Biochemist: How does the starting minibinder sit on its target, a putative transcriptional regulator from Neorhizobium?

Target: MATLRINIATASDIIADFEASRNPGKPTYSFATWQDLHAALTPNRVAILAAMKNRGGMTMREVSRLVKRDFRPVHADLAGLLKIGLLDRHEAGVIFPYTDVHIDISDISKAA

Starting design: MKKFLRKLARKNIKKAKRLIKKAKENMKKDPPAWKLKYQILISALTSILNRTKDKLKKIDEDPESAEKYLKQAEKDLKHAEKAIAKRAAQ

Predicted structure:
């Protein structure tokens, strides 16, 4: 397992990186805008990712128990995270296959 | 004048939808290790789609901003089309 780097990169840069890639490279998830990042990474969703790291695959009900929140809102958060690809499907349910997360906004001018 | 911008916006919307579909299809064919790269590309294309729809609604209010974004989105979508095709050929 590896560290996931989350950053902001323009759509142009994301497309260029995809074109230039010869291998999957280091795990990086880029949001096209700050607004996209802010909408995706709510406090509740960040808490879910933090709880799930280093744990392997688990059911959505196990995630609900882990974060001590009602199942319905946790299910909605997990569905949103799956839709954007920050979580993966797994035989056991869902997985966040990373040991750590680093969020890098060092070039904040790209966020505008 | 604004008829051209509406036509460009609708063209960009159609192309973004087609490329998102193609990227999702190709993601299934490529090794699982490439999944994250595809998801990020799909997210970028979805961002272009949504912003293009927003600019289309607001062409009358701010045609200069719409023109600037729509022309850049057209370039990005052409580039994404080439990138998807290049990866599929490997």
């Amino acid at each position: 397992m590896a560290t996931l780097r989350i950053n902001i990169a323009t759509a142009s840069d994301i497309i260029a990186d995809f074109e230039a890639s010869r291998n999957p490279g280091k795990p990086t998830y880029s949001f096209a805008t700050w607004q996209d990042l802010h909408a995706a990474l709510t406090p509740n969703r960040v808490a879910i990712l933090a709880a799930m790291k280093n744990r392997g695959g688990m059911t959505m009900r196990e995630v609900s128990r882990l974060v001590k929140r009602d199942f319905r809102p946790v299910h909605a958060d997990l569905a949103g995270l799956l839709k954007i690809g920050l979580l993966d499907r797994h035989e056991a349910g869902v997985i966040f296959p990373y040991t750590d997360v680093h969020i890098d906004i060092s070039d904040i001018s790209k966020a505008a | 004048m604004k008829k051209f911008l509406r036509k460009l916006a609708r063209k960009n919307i159609k192309k973004a939808k087609r490329l998102i579909k193609k990227a999702k299809e190709n993601m299934k064919k490529d090794p699982p290790a490439w999944k994250l790269k595809y998801q990020i590309l799909i997210s970028a294309l979805t961002s272009i789609l949504n912003r293009t729809k927003d600019k289309l609604k607001k062409i009358d209010e701010d045609p200069e901003s719409a023109e600037k974004y729509l022309k850049q989105a057209e370039k990005d979508l052409k580039h994404a089309e080439k990138a998807i095709a290049k990866r599929a050929a490997q």

Structural biologist: The binder's second helix lies across the target's hydrophobic helical face of Ala11, Ile14, Ile15 and Phe18, reaching the following loop and the strand around Tyr29. Its third helix runs beside target Ile15 and Glu19. Every structure here is modelled, and every binding outcome is predicted from that model, not measured.

Biochemist: The first trial is S43N, in the second helix, where the serine only grazes target Tyr29. What happens?

Structural biologist: Computed binding goes up, and this becomes the working design. Asparagine hydrogen-bonds to target Tyr29 and the backbone of Ile84, probably bridging a gap too wide for serine.

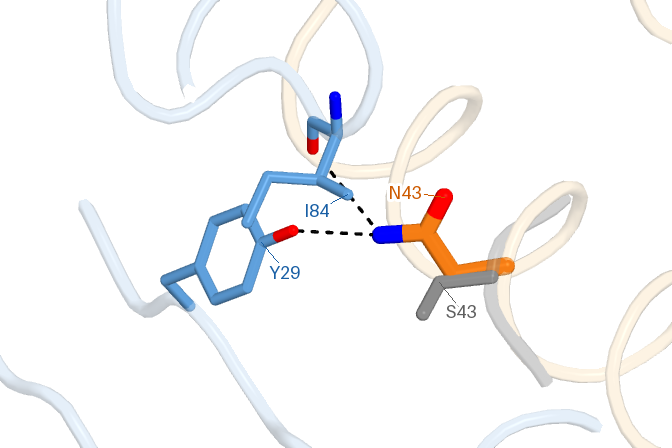
S43N beside target Tyr29 and Ile84, with the old side chain gray, the new one orange and target residues blue. Dashes in these pictures mark polar contacts in a single prediction; the discussion ignores those that don't recur across predictions.

Biochemist: What about I40V with A44L, on the same helix? The isoleucine touches target Ile14, Tyr29 and Ser30, and the alanine meets Ala11 and Ile14.

Structural biologist: Computed binding goes up, so both substitutions carry forward. Valine gives up target Ile14, while leucine keeps alanine's partners and adds Ile15. Leucine may fill that hydrophobic patch better as valine makes room, but their contributions can't be separated.

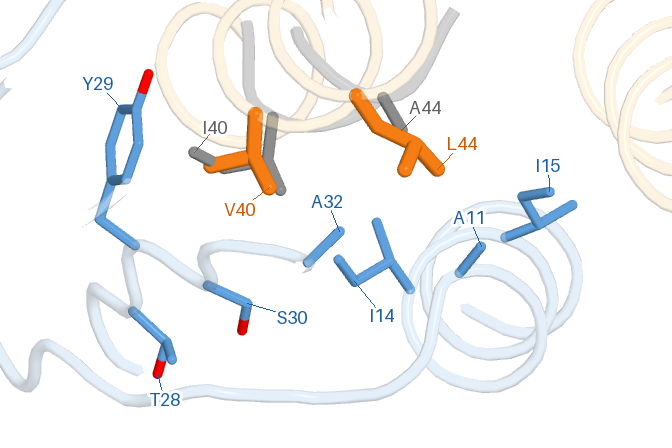
I40V and A44L near target Ala11, Ile14, Ile15, Tyr29 and Ser30.

Biochemist: Binder Ser47 hydrogen-bonds to target Asp36. How does S47E fare?

Structural biologist: Computed binding holds level, and the working design keeps serine. Glutamate puts a like charge beside target Asp36, while binder Arg51 gains a salt bridge to that aspartate. The effects may cancel.

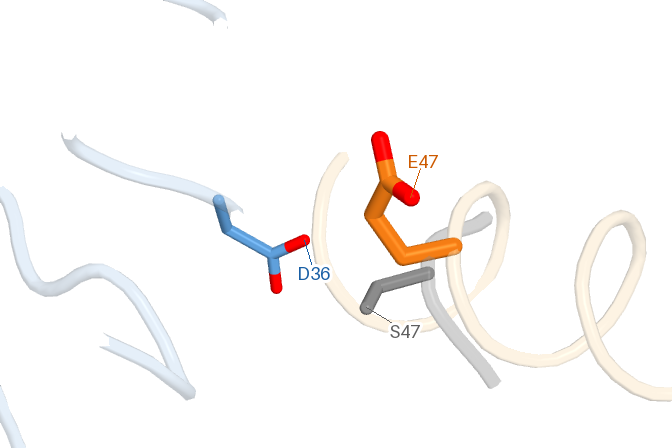
S47E beside target Asp36.

Biochemist: And R51N, where the arginine only brushes target Thr33?

Structural biologist: There is no real change in computed binding, so arginine stays. Asparagine finds no lasting partner, and there seems little to lose at this edge.

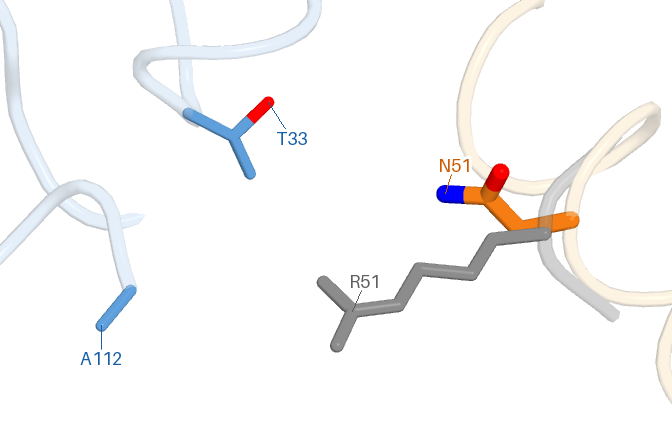
R51N with target Thr33 and Ala112.

Biochemist: Binder Asn43 now rests against target Tyr29 and Ile84. Binder His79, in the third helix, touches target Ile15 and Ala16 and hydrogen-bonds to Glu19. What do N43Q and H79K do?

Structural biologist: They leave computed binding about the same, and neither is kept. Glutamine meets target Tyr29 and Phe31 and bonds to the Ser30 backbone; lysine retains Ile15 and bonds to Ser12. It looks like an even trade.

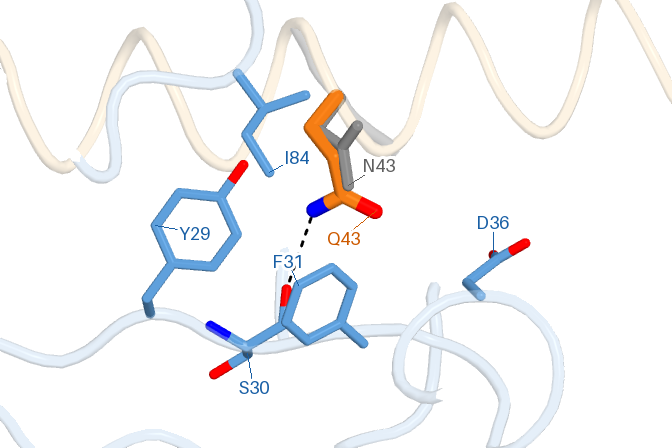
N43Q among target Tyr29, Ser30, Phe31 and Ile84.

Biochemist: Binder Leu41 lies against target Phe18. What comes of L41K?

Structural biologist: Computed binding goes down, so leucine stays. Lysine still reaches the ring, but placing a charge on this hydrophobic surface probably carries a cost.

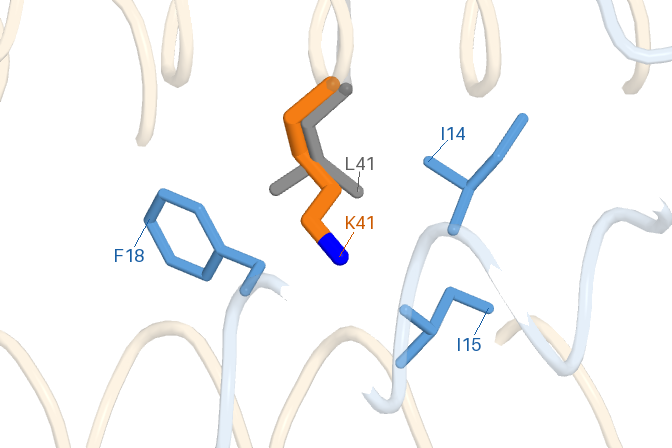
L41K near target Ile14, Ile15 and Phe18.

Biochemist: How about W34N with V40S? The tryptophan covers the target loop from Ser21 to Pro24, and the valine sits on Tyr29 and Ser30.

Structural biologist: Computed binding hardly moves, and the working design stands. Asparagine only skims target Arg22, while serine hydrogen-bonds to the Ser30 backbone. That bond and new contacts from neighbouring binder residues may offset the lost packing.

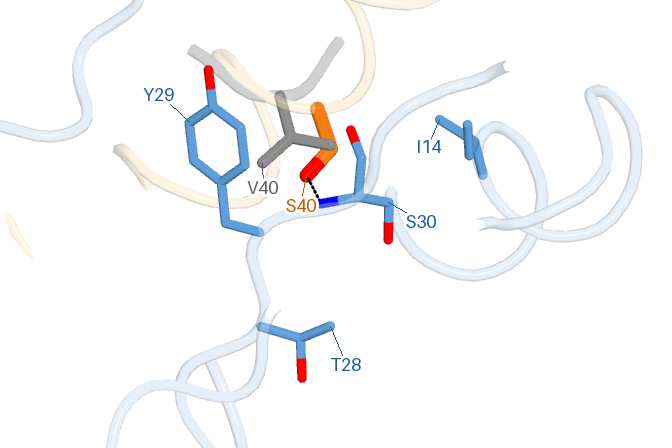
V40S near target Ile14, Tyr29 and Ser30.

Biochemist: Binder Lys37 forms a salt bridge with target Asp17 and touches Phe18, Ser21 and Pro24. Binder Leu44 covers target Ala11, Ile14 and Ile15. What follows from K37E with L44I?

Structural biologist: The pair sends computed binding down and is dropped. Glutamate touches target Phe18 and bonds to Ser21, but the salt bridge is gone; isoleucine trades target Ile15 for Ala32. Either loss could be responsible.

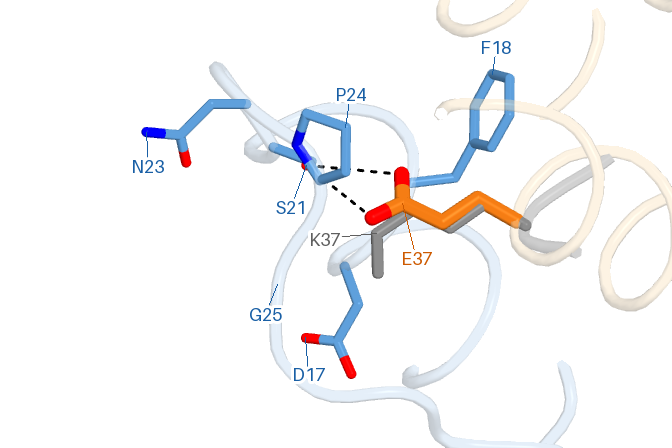
K37E near target Asp17, Phe18, Ser21 and Pro24.

Biochemist: What does N43M do in place of the asparagine on target Tyr29 and Ile84?

Structural biologist: Computed binding is essentially unchanged, so asparagine remains. Methionine lies against target Tyr29, Phe31 and Asp36, suggesting that a polar tip isn't required here.

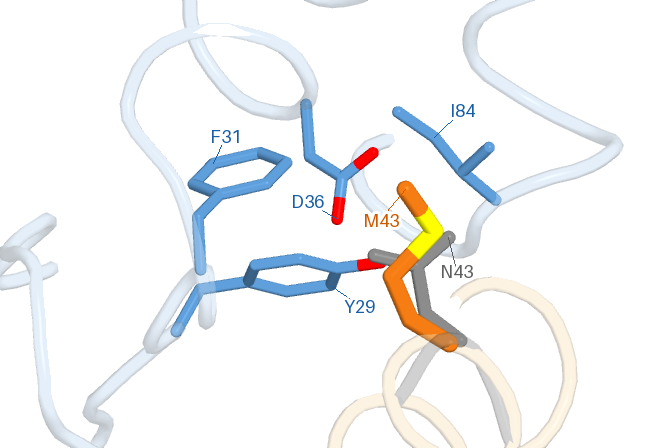
N43M among target Tyr29, Phe31, Asp36 and Ile84.

Biochemist: Binder Tyr38 leans on target Phe18. And with Y38I?

Structural biologist: Down goes computed binding, and tyrosine is retained. Isoleucine also touches target Phe18, so the contacts don't explain it. Perhaps a broad ring fits better against another ring.

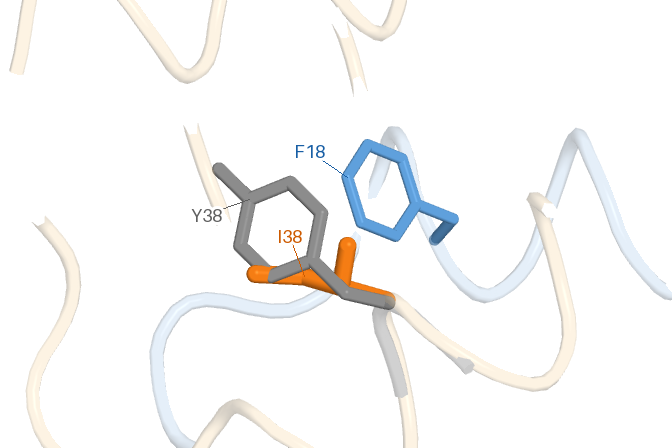
Y38I beside target Phe18.

Biochemist: Back at the asparagine beside target Tyr29 and Ile84, what about N43K?

Structural biologist: Computed binding stays level, and the substitution isn't adopted. Lysine keeps target Ile84 and forms a salt bridge with Asp36, which may only compensate for leaving Tyr29.

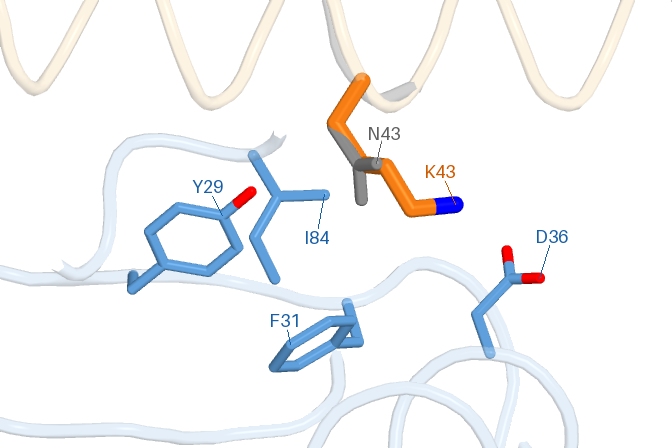
N43K among target Tyr29, Phe31, Asp36 and Ile84.

Biochemist: Take V40I with L44M. The valine contacts target Tyr29 and Ser30, the leucine Ala11, Ile14 and Ile15. What results?

Structural biologist: Computed binding goes down, and neither carries forward. Isoleucine regains target Ile14 and methionine keeps leucine's partners, so lost contacts aren't the explanation. Crowding or methionine's flexibility might be.

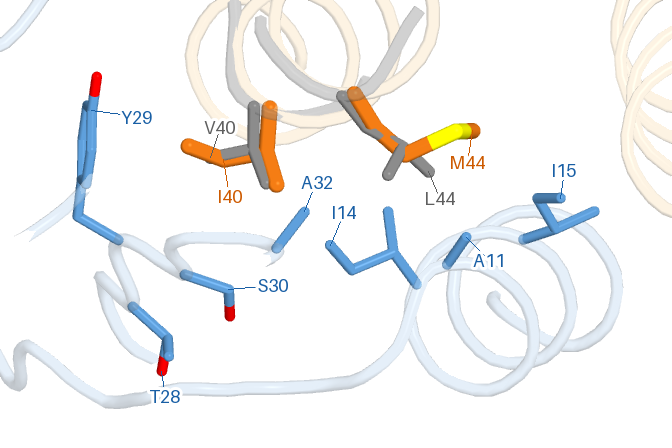
V40I and L44M near target Ala11, Ile14, Ile15, Tyr29 and Ser30.

Biochemist: And W34M with D76N? The tryptophan spans target Ser21 to Pro24, while the third-helix aspartate scarcely reaches Ala11, Ser12 and Ile15.

Structural biologist: Little changes in computed binding, so both are set aside. Methionine shifts to target Phe18 and Ser21, perhaps replacing some loop packing, and asparagine remains just as peripheral as aspartate.

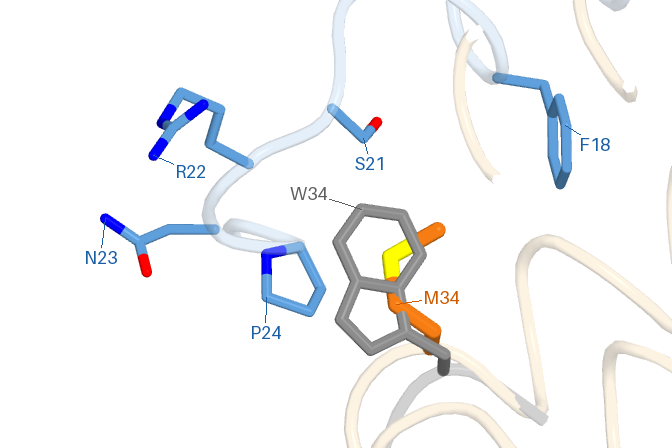
W34M near target Phe18 and the loop from Ser21 to Pro24.

Biochemist: Binder Leu41 meets target Phe18, and binder Ala80 meets target Ile15. How do L41I and A80E fare together?

Structural biologist: Computed binding holds steady, as does the working design. Each new residue keeps the same partner. Isoleucine preserves the hydrophobic character, and glutamate may turn its charge toward water.

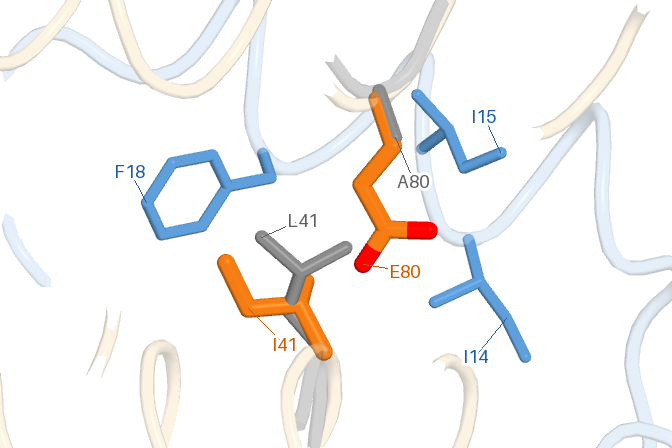
L41I and A80E near target Ile14, Ile15 and Phe18.

Biochemist: Binder Lys86, late in the third helix, hydrogen-bonds to the backbone of target Glu19. What does K86E do?

Structural biologist: It leaves computed binding much as before and isn't kept. The glutamate sits near the like charge of target Glu19, but water may screen the repulsion.

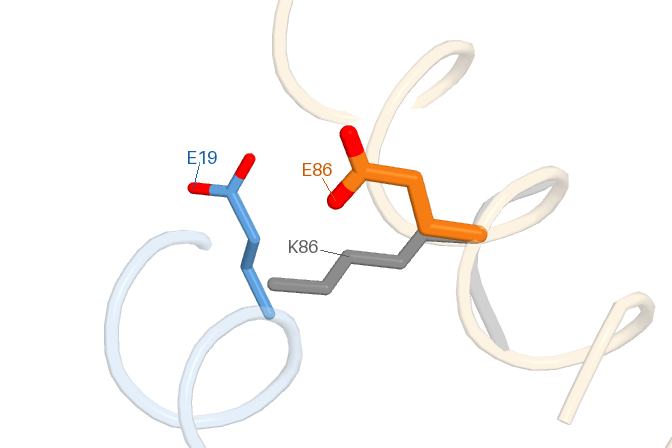
K86E beside target Glu19.

Biochemist: And K86L, replacing that same backbone-bonded lysine?

Structural biologist: Again computed binding is flat, and lysine stays. Leucine rests against target Glu19, so the hydrogen bond appears dispensable.

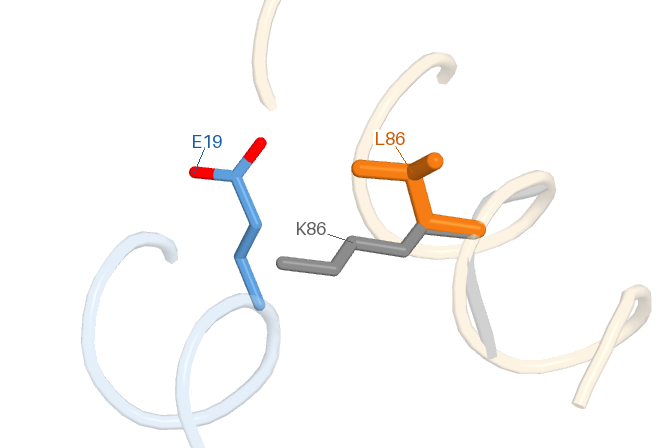
K86L beside target Glu19.

Biochemist: What about L44W, where the leucine sits on target Ala11, Ile14 and Ile15?

Structural biologist: With tryptophan, computed binding goes down, so leucine remains. The ring touches the same residues, but binder His79 loses target Ala16 and Glu19. The extra bulk may disturb the neighbouring helix's fit.

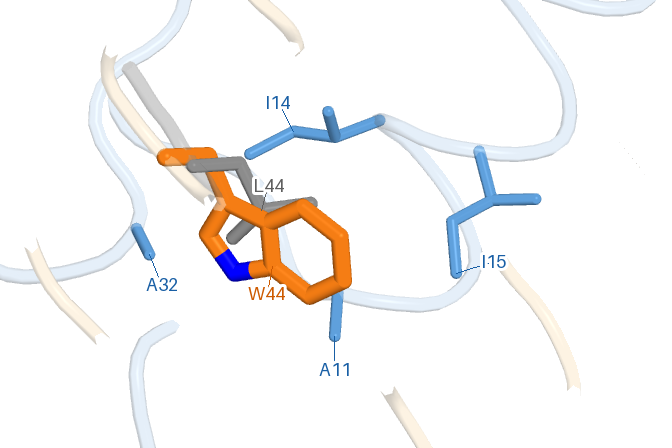
L44W among target Ala11, Ile14, Ile15 and Ala32.

Biochemist: Binder Leu36 lies along target Pro27, Thr28 and Tyr29, and binder Ala83 touches target Glu19. What happens with L36G and A83R?

Structural biologist: Computed binding goes down sharply, and both are discarded. Arginine gains target Ile15 and a salt bridge with Glu19, but glycine makes no stable contact. Lost leucine packing and a floppier helix are plausible causes, though arginine may contribute, since binder His79 loses its bond to target Glu19.

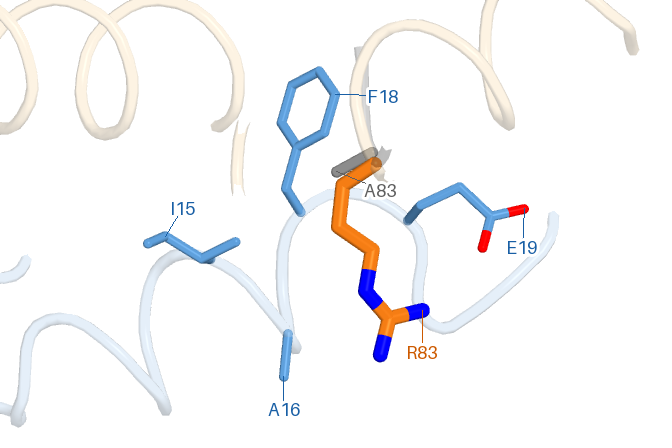
A83R near target Ile15, Ala16, Phe18 and Glu19.

Biochemist: And K37Y with A83T? The lysine pairs with target Asp17 and touches Phe18, Ser21 and Pro24; the alanine meets Glu19.

Structural biologist: This trial takes computed binding down, leaving the working design unchanged. Tyrosine keeps target Phe18 and Ser21, and threonine adds Ile15 and Phe18. However, the salt bridge disappears and binder Ala33 and Trp34 lose loop contacts, which may outweigh the additions.

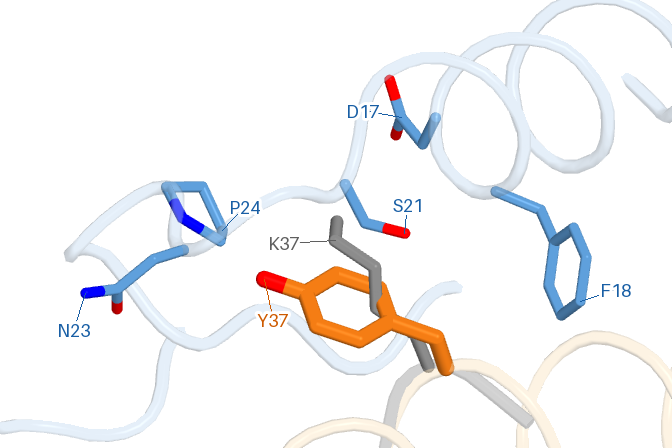
K37Y near target Asp17, Phe18, Ser21 and Pro24.

Biochemist: Which design comes out best overall?

Structural biologist: The one carrying S43N, I40V and A44L. Its computed binding is far above the starting design's, and its interface is predicted with confidence.

Final design: MKKFLRKLARKNIKKAKRLIKKAKENMKKDPPAWKLKYQVLINLLTSILNRTKDKLKKIDEDPESAEKYLKQAEKDLKHAEKAIAKRAAQ

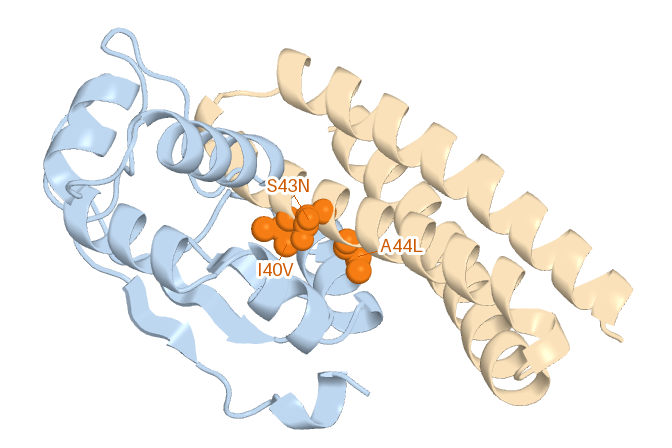
The whole final complex, with the target pale blue, the binder pale orange and side chains that differ from the start as orange spheres.

Biochemist: So what does this target want from a binder?

Structural biologist: The predictions favor a helix that fits closely against the target's hydrophobic face and the adjoining strand. On the binder, that means Leu44 over target Ala11, Ile14 and Ile15, paired with the compact Val40. Against target Phe18, they favor the binder's aromatic Tyr38 and an aliphatic residue at position 41. Binder position 43 does better with more reach than serine, and asparagine, methionine and lysine perform alike.

Binder Leu36 on the strand and Lys37 opposite target Asp17 also look worth keeping, though that evidence comes from paired substitutions. Binder positions 34, 47, 51, 76, 79, 80 and 86 tolerate the changes tried without a predicted gain.

The predictions argue against lysine at binder position 41, tryptophan at 44 and isoleucine at 38, and probably against stripping the side chain from 36 or the positive charge from 37. No trial that adds a salt bridge raises computed binding, so they favor preserving the hydrophobic fit over adding charge pairs around it.